Q: The target is a bacterial ureidoglycolate hydrolase: MTSTATTANPNIDSNSNSNNEPYAVSNTAPNYLNPDIASDLALLDIPIIKATPESLKGYGFFVDEPDTFDIEITRWPAQGWRKVDEDTGDEGGVTEGTFISSWKGDYLFGRNKAVDGHYIIGYNQRPEIAVDNHNDKPSQLILWHANYHPDGGQMFYPKSNQPFLLPLALPGDDVKPQDFVCFYFNGDRGAYIHANIWHEGVFAIEGEQEFADKQGAVHARISVDFGKEFNCLLRVDLTQLPT

The starting minibinder has 94 residues: GLEKKKKLAKKLLKALEEFQAAKSPGDEDDDYLVSLVTLNQRANDMKRHVDKINKKKVEKAKKTLKKLAKFAEDNPKRKKIVAKLDAILKELGQ

Structure prediction before any mutation:
């Protein structure tokens, strides 16, 4: 029997982990259309980094030829101590499709046609006060969840030349909110994300953006819920994007 | 009391789960997705903070329910669930 000792303090940046307290670990698969997000969570700003061959080292790399690009697939990958989400697997195989990232008011939806997925992948406002009729350009991206796939990487290739974002963290089941960085892609090239890299879809900066998508056919998923585990949400300040 | 309100908020969430499970052809519509998500978020807030449930929060939820109810018009199961959701919200507002 494993019990969680503590959850992350809302003011994570001001508090060290001096008490040797284990992290709360989510044991339930996410409900992407009914996320259970507490109100008044601290927003942790994560840094924005231009994607370059150098900055992407360890996370992934650029993709220039999406049609012939082969993604990593690992059958029977080594599993860490986090639970694999229900109804996901590591059967191998590759599926291709379209991922659509689209803003509706304060909500950012992801649609993955390869696996018939619909997701809330971000917010322009605290989830408890988000509205669907906000017509202004989004000013921030708030993240509640991330995941990784031990059995394969994932490719997103923009169907337009518009910039896009990928908040990522390096591998590890002991991931912390502070480990995340938001990569800014200028839209000229696609992105490949290695297996085991923490991520959550691909993010349009405004409006709607379509991506060619390659991923594992039954893509094993391990999740982190920032609110439940760390008592915070991640924030990317969209007013600070590079020019 | 607060125990009754917490049970009502849990019933609200359960009924929303039933609404989603009673699928309909229009469920890829952005307005459906947003209405469902928004109402779930308001129900979760009410469950988490039962002592802060007030008429303003209940009225916002009722407005969202009206939007969601448009996706029940051709679905008898969803129509029954809308009536259930409305009754729960009415009781929460007392």
């Amino acid at each position: 029997m494993t019990s969680t000792a503590t959850t992350a303090n809302p003011n994570i940046d001001s508090n060290s982990n001096s008490n040797n307290e284990p992290y709360a670990v989510s044991n339930t698969a996410p409900n992407y259309l009914n996320p259970d997000i507490a109100s008044d969570l601290a927003l942790l700003d994560i840094p924005i980094i231009k994607a370059t061959p150098e900055s992407l080292k360890g996370y992934g790399f650029f993709v220039d030829e999406p049609d012939t690009f082969d993604i990593e697939i690992t059958r029977w990958p080594a599993q860490g101590w986090r639970k694999v989400d229900e109804d996901t697997g590591d059967e191998g195989g590759v599926t291709e499709g379209t991922f659509i990232s689209s803003w509706k008011g304060d909500y950012l939806f992801g649609r993955n046609k390869a696996v018939d997925g619909h997701y809330i992948i971000g917010y322009n406002q605290r989830p408890e006060i988000a509205v669907d009729n906000h017509n202004d350009k989004p000013s921030q991206l708030i993240l509640w969840h991330a995941n990784y796939h031990p059995d394969g990487g994932q490719m997103f290739y923009p169907k337009s030349n518009q910039p896009f974002l990928l908040p990522l963290a390096l591998p590890g089941d002991d991931v912390k909110p502070q480990d995340f960085v938001c990569f800014y892609f200028n839209g000229d090239r696609g992105a490949y994300i290695h297996a085991n890299i923490w991520h959550e879809g691909v993010f349009a900066i405004e409006g709607e953006q379509e991506f060619a998508d390659k991923q594992g056919a039954v893509h094993a998923r391990i999740s982190v819920d920032f609110g439940k585990e760390f008592n915070c949400l991640l924030r990317v300040d969209l007013t600070q994007l590079p020019t | 009391g607060l125990e009754k309100k917490k049970k009502l908020a849990k019933k609200l969430l359960k009924a929303l789960e039933e609404f989603q499970a009673a699928k309909s052809p229009g469920d890829e519509d952005d307005d459906y997705l947003v209405s469902l998500v928004t109402l779930n978020q308001r129900a979760n807030d009410m469950k988490r903070h039962v002592d802060k449930i007030n008429k303003k929060k209940v009225e916002k939820a009722k407005k969202t329910l009206k939007k969601l109810a448009k996706f029940a018009e051709d679905n008898p199961k969803r129509k029954k669930i809308v009536a259930k959701l409305d009754a729960i919200l009415k009781e929460l507002g007392q």

Where do they meet?

A: The binder's second helix lies against target strands bearing Lys104, Tyr107, Phe109, Arg111 and Ile120, and target loops around Asn31–Ser39 and Pro127–Asp132. Binder Leu33, Val34 and Val37 supply nonpolar contact, with polar residues on either side. All structures and effects here are computed predictions for the interface, not measurements.

Q: Is Lys47→Arg in the binder likely to strengthen binding?

A: Yes, that is the prediction, and this variant becomes the working design. Lys47, late in helix 2, only grazes target Asp36, whereas arginine forms a salt bridge with it. Its broad charged tip probably reaches the carboxylate more easily, outweighing binder Thr38's lost hydrogen bond to target Tyr107.

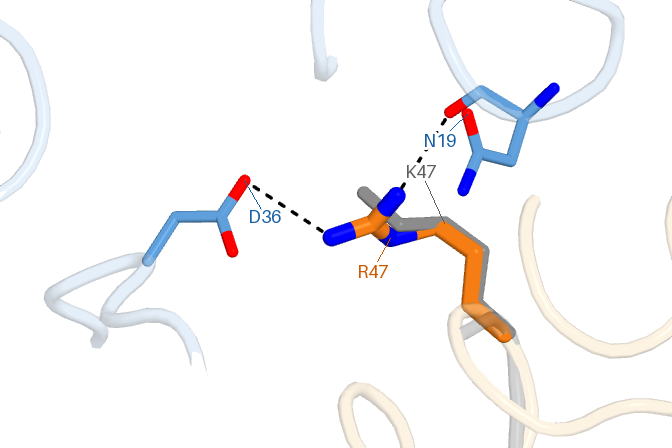
Lys47→Arg, with the old binder laid onto the new pose, shows the old side chain in gray, the new in orange, and target Asn19 and Asp36 in blue. Throughout, dashed lines are the polar contacts of just the one model drawn; some don't hold up in repeat predictions, and the text doesn't count them.

Q: Following Arg47→His, how does the binder compare with the working design?

A: It is predicted to bind worse, so arginine stays. Histidine, shorter and mostly uncharged, makes no lasting target contact. Losing the bridge to target Asp36 seems to matter more than the contacts gained elsewhere.

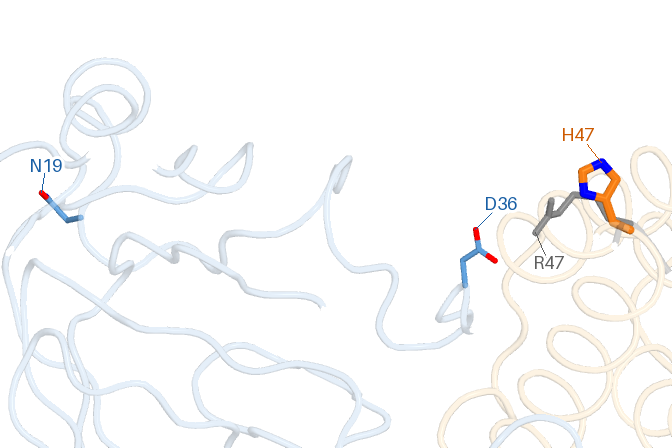
Arg47→His is shown with target Asn19 and Asp36.

Q: Consider Val34→Asp + Gln41→Ile. Does it raise, lower or preserve binding?

A: It lowers predicted binding sharply and is dropped. In helix 2, Val34 rests against target Lys104, Phe109 and Asp132, while Gln41 hydrogen-bonds to target Tyr107 and the Pro127 backbone. The variant cannot be placed reliably. An acid near target Asp132 could be repelled, and isoleucine's side chain cannot hydrogen-bond, but neither swap can be singled out.

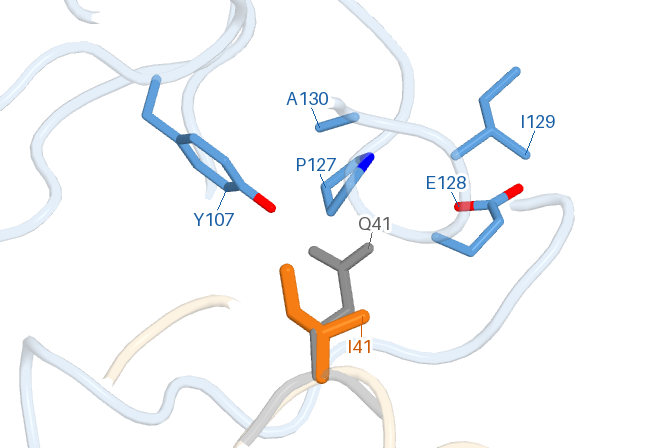
Gln41→Ile is laid onto the earlier pose beside target Tyr107 and Pro127–Ala130.

Q: What does Asn40→Tyr do to affinity?

A: It raises the modelled affinity and joins the working design. Asn40, midway along helix 2, touches target Asn34 and hydrogen-bonds to the backbone of target Leu33. Tyrosine lies against both and hydrogen-bonds to target Asn31. A broad ring with a polar tip appears to suit this loop. Binder Gln41 and Arg48 also gain backbone hydrogen bonds to target Glu128 and Ile37, respectively.

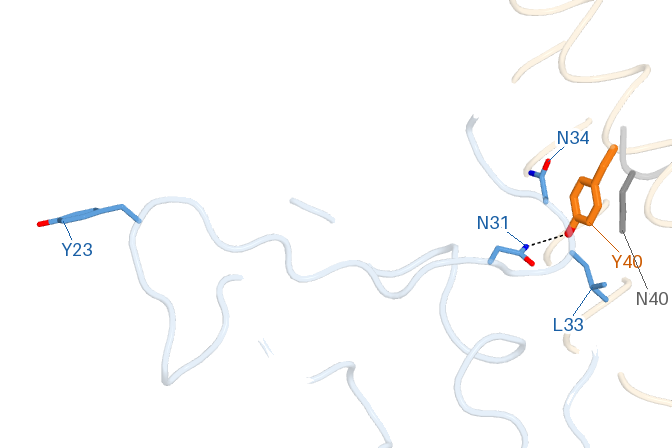
Asn40→Tyr is shown with target Tyr23, Asn31, Leu33 and Asn34.

Q: Would Gln41→Asn be a step backward?

A: Yes, predicted binding worsens, so the swap is not kept. Glutamine lies against target Glu128 and bonds to its backbone. The shorter asparagine bonds instead to target Tyr107 and the Pro127 backbone, and binder Glu28 loses its backbone bond to target Arg111. Reaching farther along the target loop may be what counts.

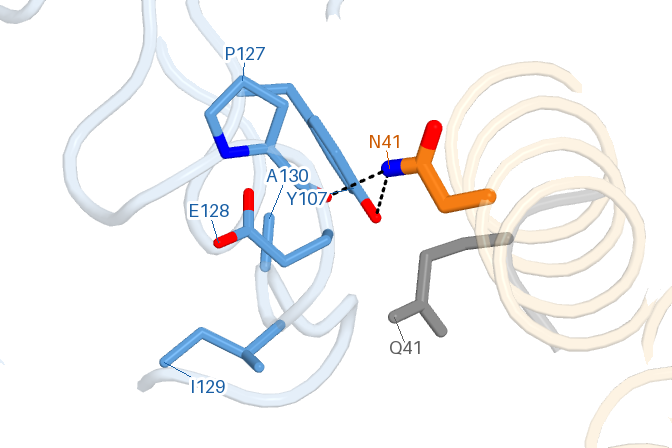
Gln41→Asn is shown with target Tyr107 and Pro127–Ala130.

Q: Any binding penalty from the binder's Leu33→Val?

A: None is predicted, and no bonus either, so leucine stays. The smaller valine keeps this helix 2 position against target Phe109 and His118 but gives up target Leu33, while binder Val34 leaves target Phe109. This part of the nonpolar patch apparently tolerates some trimming.

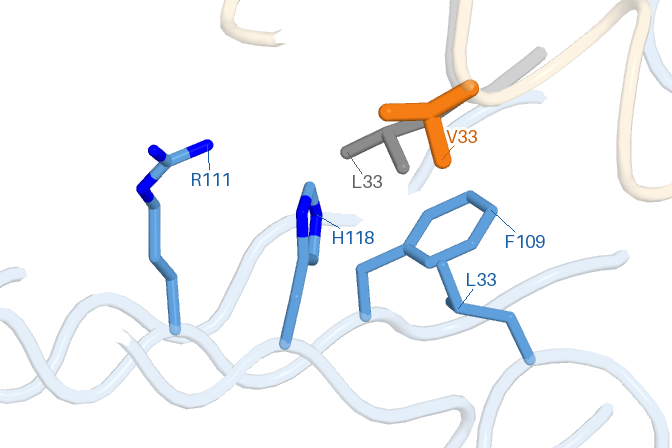
Binder Leu33→Val is shown with target Leu33, Phe109, Arg111 and His118.

Q: Is Glu28→Ala + Val37→Leu likely to strengthen binding?

A: No, it is expected to weaken it, and neither swap is kept. Binder Glu28, in a loop, sits near the like-charged target Asp116 and bonds through its backbone to target Arg111. Alanine only brushes target Arg111 and His118. Leu37 keeps valine's partners and adds target Pro35, but the binder shifts, and its Asp30 and Val34 lose interactions with target Lys104. Extra bulk might cause that shift, though either swap could be responsible.

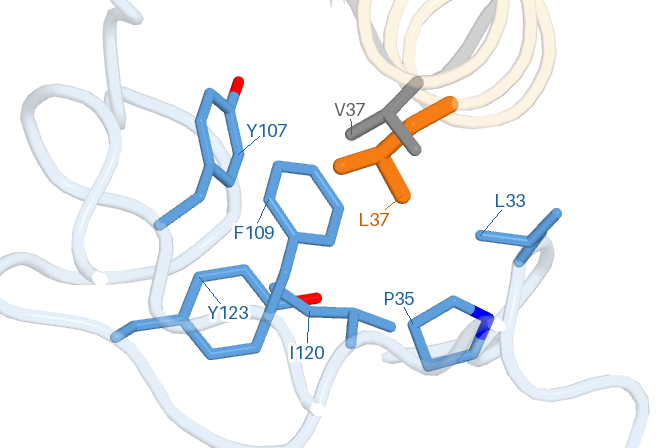
Val37→Leu is shown with target Leu33, Pro35, Tyr107, Phe109 and Ile120.

Q: How does Asp30→Trp + Gln41→Arg compare with the working design?

A: It binds better in the prediction, and both swaps are carried forward. Early in helix 2, Asp30 forms salt bridges with target Lys104 and Arg111 but sits near the negative Glu208. Tryptophan hydrogen-bonds to that glutamate and spreads over target Ser102, Lys104, Phe109 and Arg111. Arg41 keeps glutamine's contacts with target Glu128, extends along Ile129 and Ala130, and bonds to the latter's backbone. Relieved repulsion and wider coverage may both help, but each swap's share is unknown.

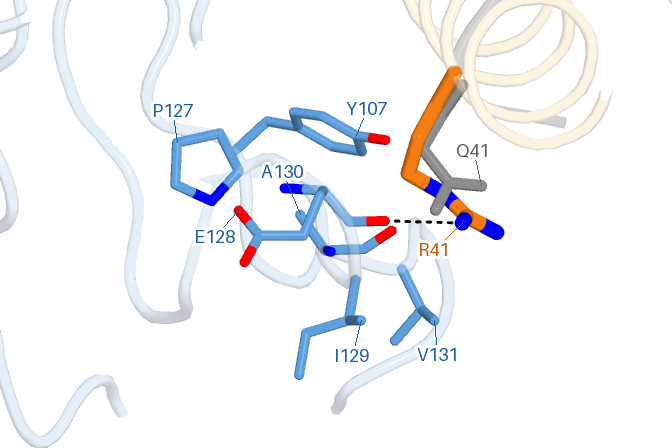
Gln41→Arg is shown with target Tyr107 and Pro127–Val131.

Q: Take Tyr40→His. Does binding rise, fall or hold?

A: Computed binding falls, so tyrosine stays. The smaller ring still touches target Asn34 but loses target Leu33 and the hydrogen bond to Asn31, probably for lack of reach. Binder Gln20 also loses its bond to target Asn31, and binder Asn44 switches from target Asn34 to Asp36.

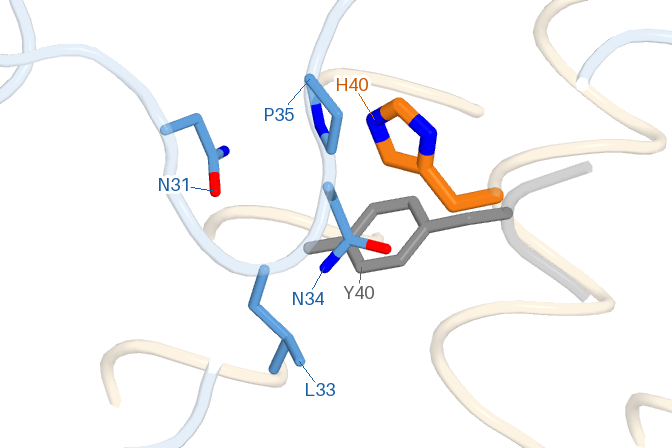
Tyr40→His is shown with target Asn31, Leu33, Asn34 and Pro35.

Q: What does Tyr40→Thr do to affinity?

A: It lowers the predicted affinity and is set aside. Threonine touches and hydrogen-bonds to target Asn34, which apparently cannot replace tyrosine's hold on target Asn31 and Leu33. Binder Asn44 also loses its bond to target Asn34, and binder Val37 parts from target Ile120.

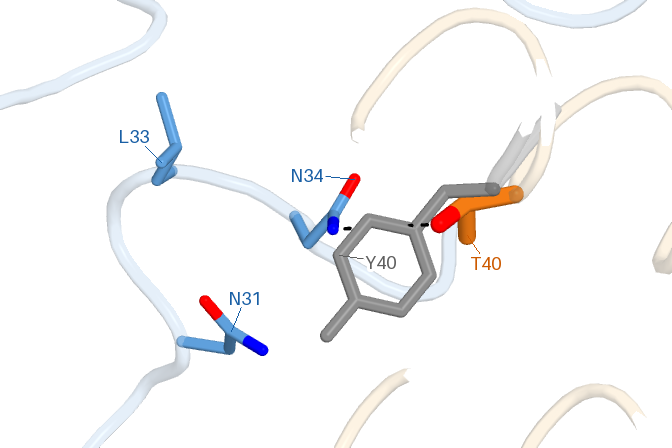
Tyr40→Thr is shown with target Asn31, Leu33 and Asn34.

Q: Would Lys6→Thr + Tyr40→Ile be a step backward?

A: Yes, a large one in predicted binding, so the working design stands. Position 6, in helix 1, has no stable target contact with either side chain. Ile40 retains only target Asn34 and has no hydroxyl to offer Asn31. That fits the other replacements of tyrosine, although the helix 1 swap may contribute.

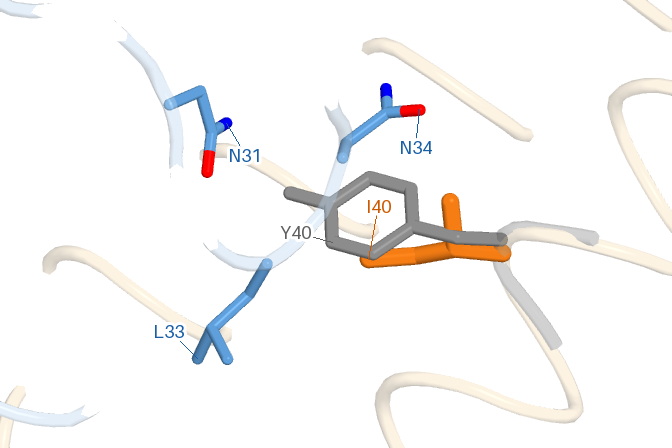
Tyr40→Ile is shown with target Asn31, Leu33 and Asn34.

Q: Any penalty from Val37→Met?

A: Yes, a heavy one is predicted, and valine stays. From the middle of helix 2, Val37 nestles among target Leu33, Tyr107, Phe109 and Ile120. Methionine loses target Leu33, while binder Arg41 gains a bond to target Tyr107 but no longer lies along Ile129 and Ala130. Binder Thr38 loses its bond to target Asp132 too. The longer chain probably fits poorly and unsettles its neighbors.

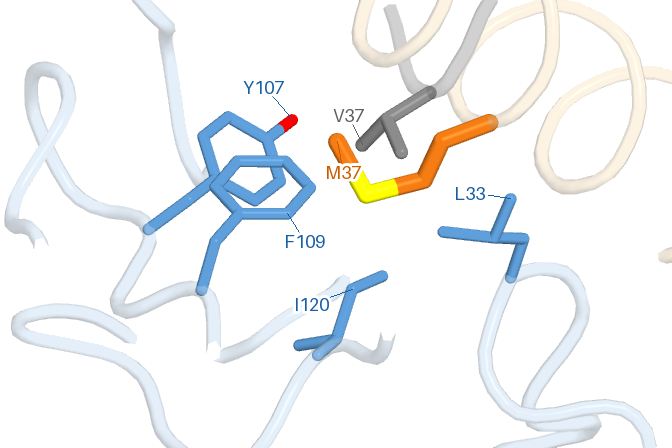
Val37→Met is shown with target Leu33, Tyr107, Phe109 and Ile120.

Q: Is Lys7→Ser + Glu17→Ser likely to strengthen binding?

A: No, predicted binding is far weaker, and the pair is dropped. Both sit in helix 1, where Lys7 has no persistent target contact and Glu17 just skims target Asn31. The variant has no dependable placement, and those sparse contacts do not explain the loss. Serine favors helices less, so the binder's fold might suffer.

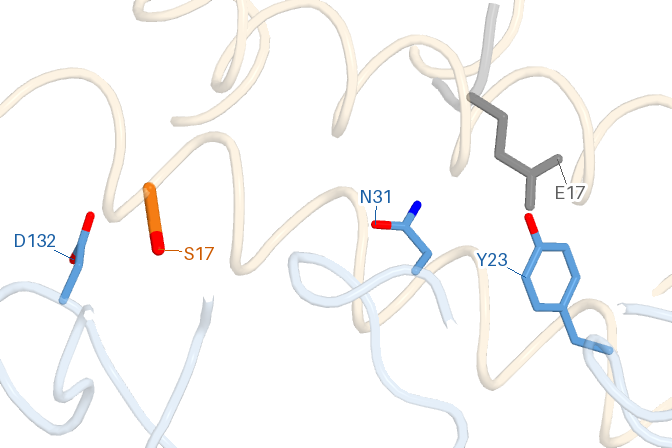
Glu17→Ser is laid onto the earlier pose beside target Tyr23, Asn31 and Asp132.

Q: After Val34→His + His49→Tyr, how does the binder compare with the working design?

A: It is modelled to bind far worse, so neither swap stays. His34 hydrogen-bonds to target Asp132 but gives up valine's contact with target Lys104 and Phe109. Binder Leu33 also leaves target Phe109, and binder Arg41 leaves target Glu128. Loop position 49 only grazes target Ser39 either way, making position 34 the likelier cause, though it is not isolated.

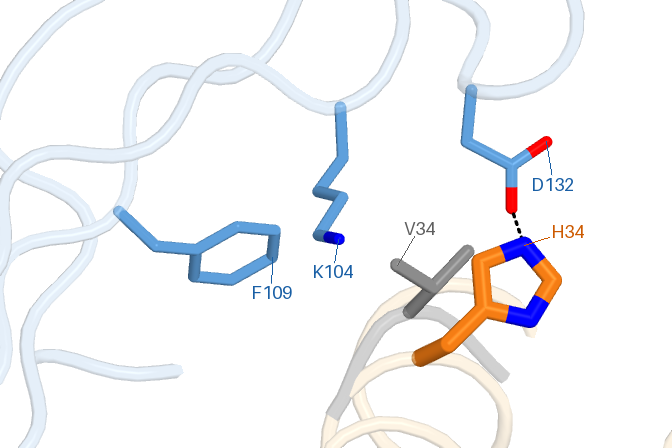
Val34→His is shown with target Lys104, Phe109 and Asp132.

Q: Consider Arg48→Glu. Does it raise, lower or preserve binding?

A: It greatly lowers predicted binding, and arginine is retained. At the end of helix 2, Arg48 hydrogen-bonds to the backbone of target Ile37. No trustworthy pose emerges for the variant. Plausibly, glutamate cannot donate that bond and is repelled by nearby target Asp36.

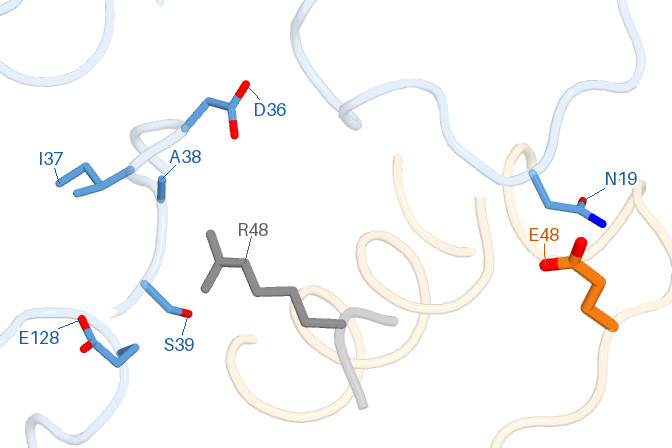
Arg48→Glu is laid onto the earlier pose beside target Asp36–Ser39 and Glu128.

Q: Which design comes out best overall?

A: The one carrying Asp30→Trp + Asn40→Tyr + Gln41→Arg + Lys47→Arg, predicted to bind far better than the start, with a confidently modelled interface: GLEKKKKLAKKLLKALEEFQAAKSPGDEDWDYLVSLVTLYRRANDMRRHVDKINKKKVEKAKKTLKKLAKFAEDNPKRKKIVAKLDAILKELGQ

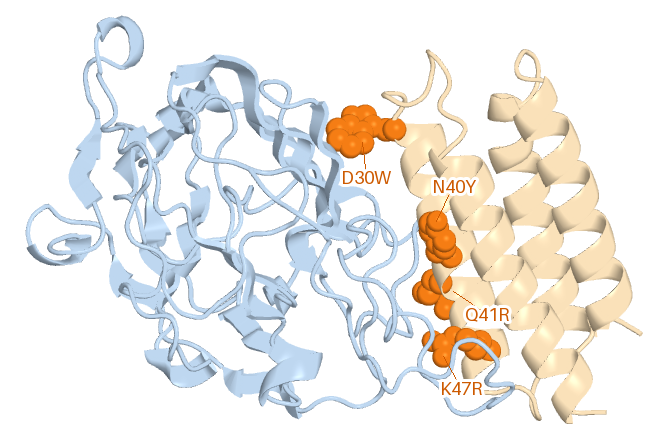
The final complex shows the target in pale blue, the binder in pale orange, and side chains that differ from the start as orange spheres.

Q: What does this target want from a binder?

A: The predictions favor a helix with compact nonpolar side chains facing the patch around target Phe109: valine at binder positions 34 and 37, and leucine or valine at 33.

Around that center, they favor large side chains that both cover surface and hydrogen-bond. Binder Tyr40 spans the target's Asn31–Asn34 loop. Binder Trp30 covers the strands and Arg41 follows the target's Glu128–Ala130 backbone, though their benefit is seen only as a pair. Arginine is preferred at binder positions 47 and 48, near target Asp36 and Ile37, although Arg47's salt bridge is not among the final design's contacts.

The predictions argue against smaller residues at 40, asparagine at 41, histidine at 47, methionine at 37 and an acid at 48. Paired swaps also suggest caution with polar residues at 34, leucine at 37, and serines in helix 1, even where it hardly meets the target.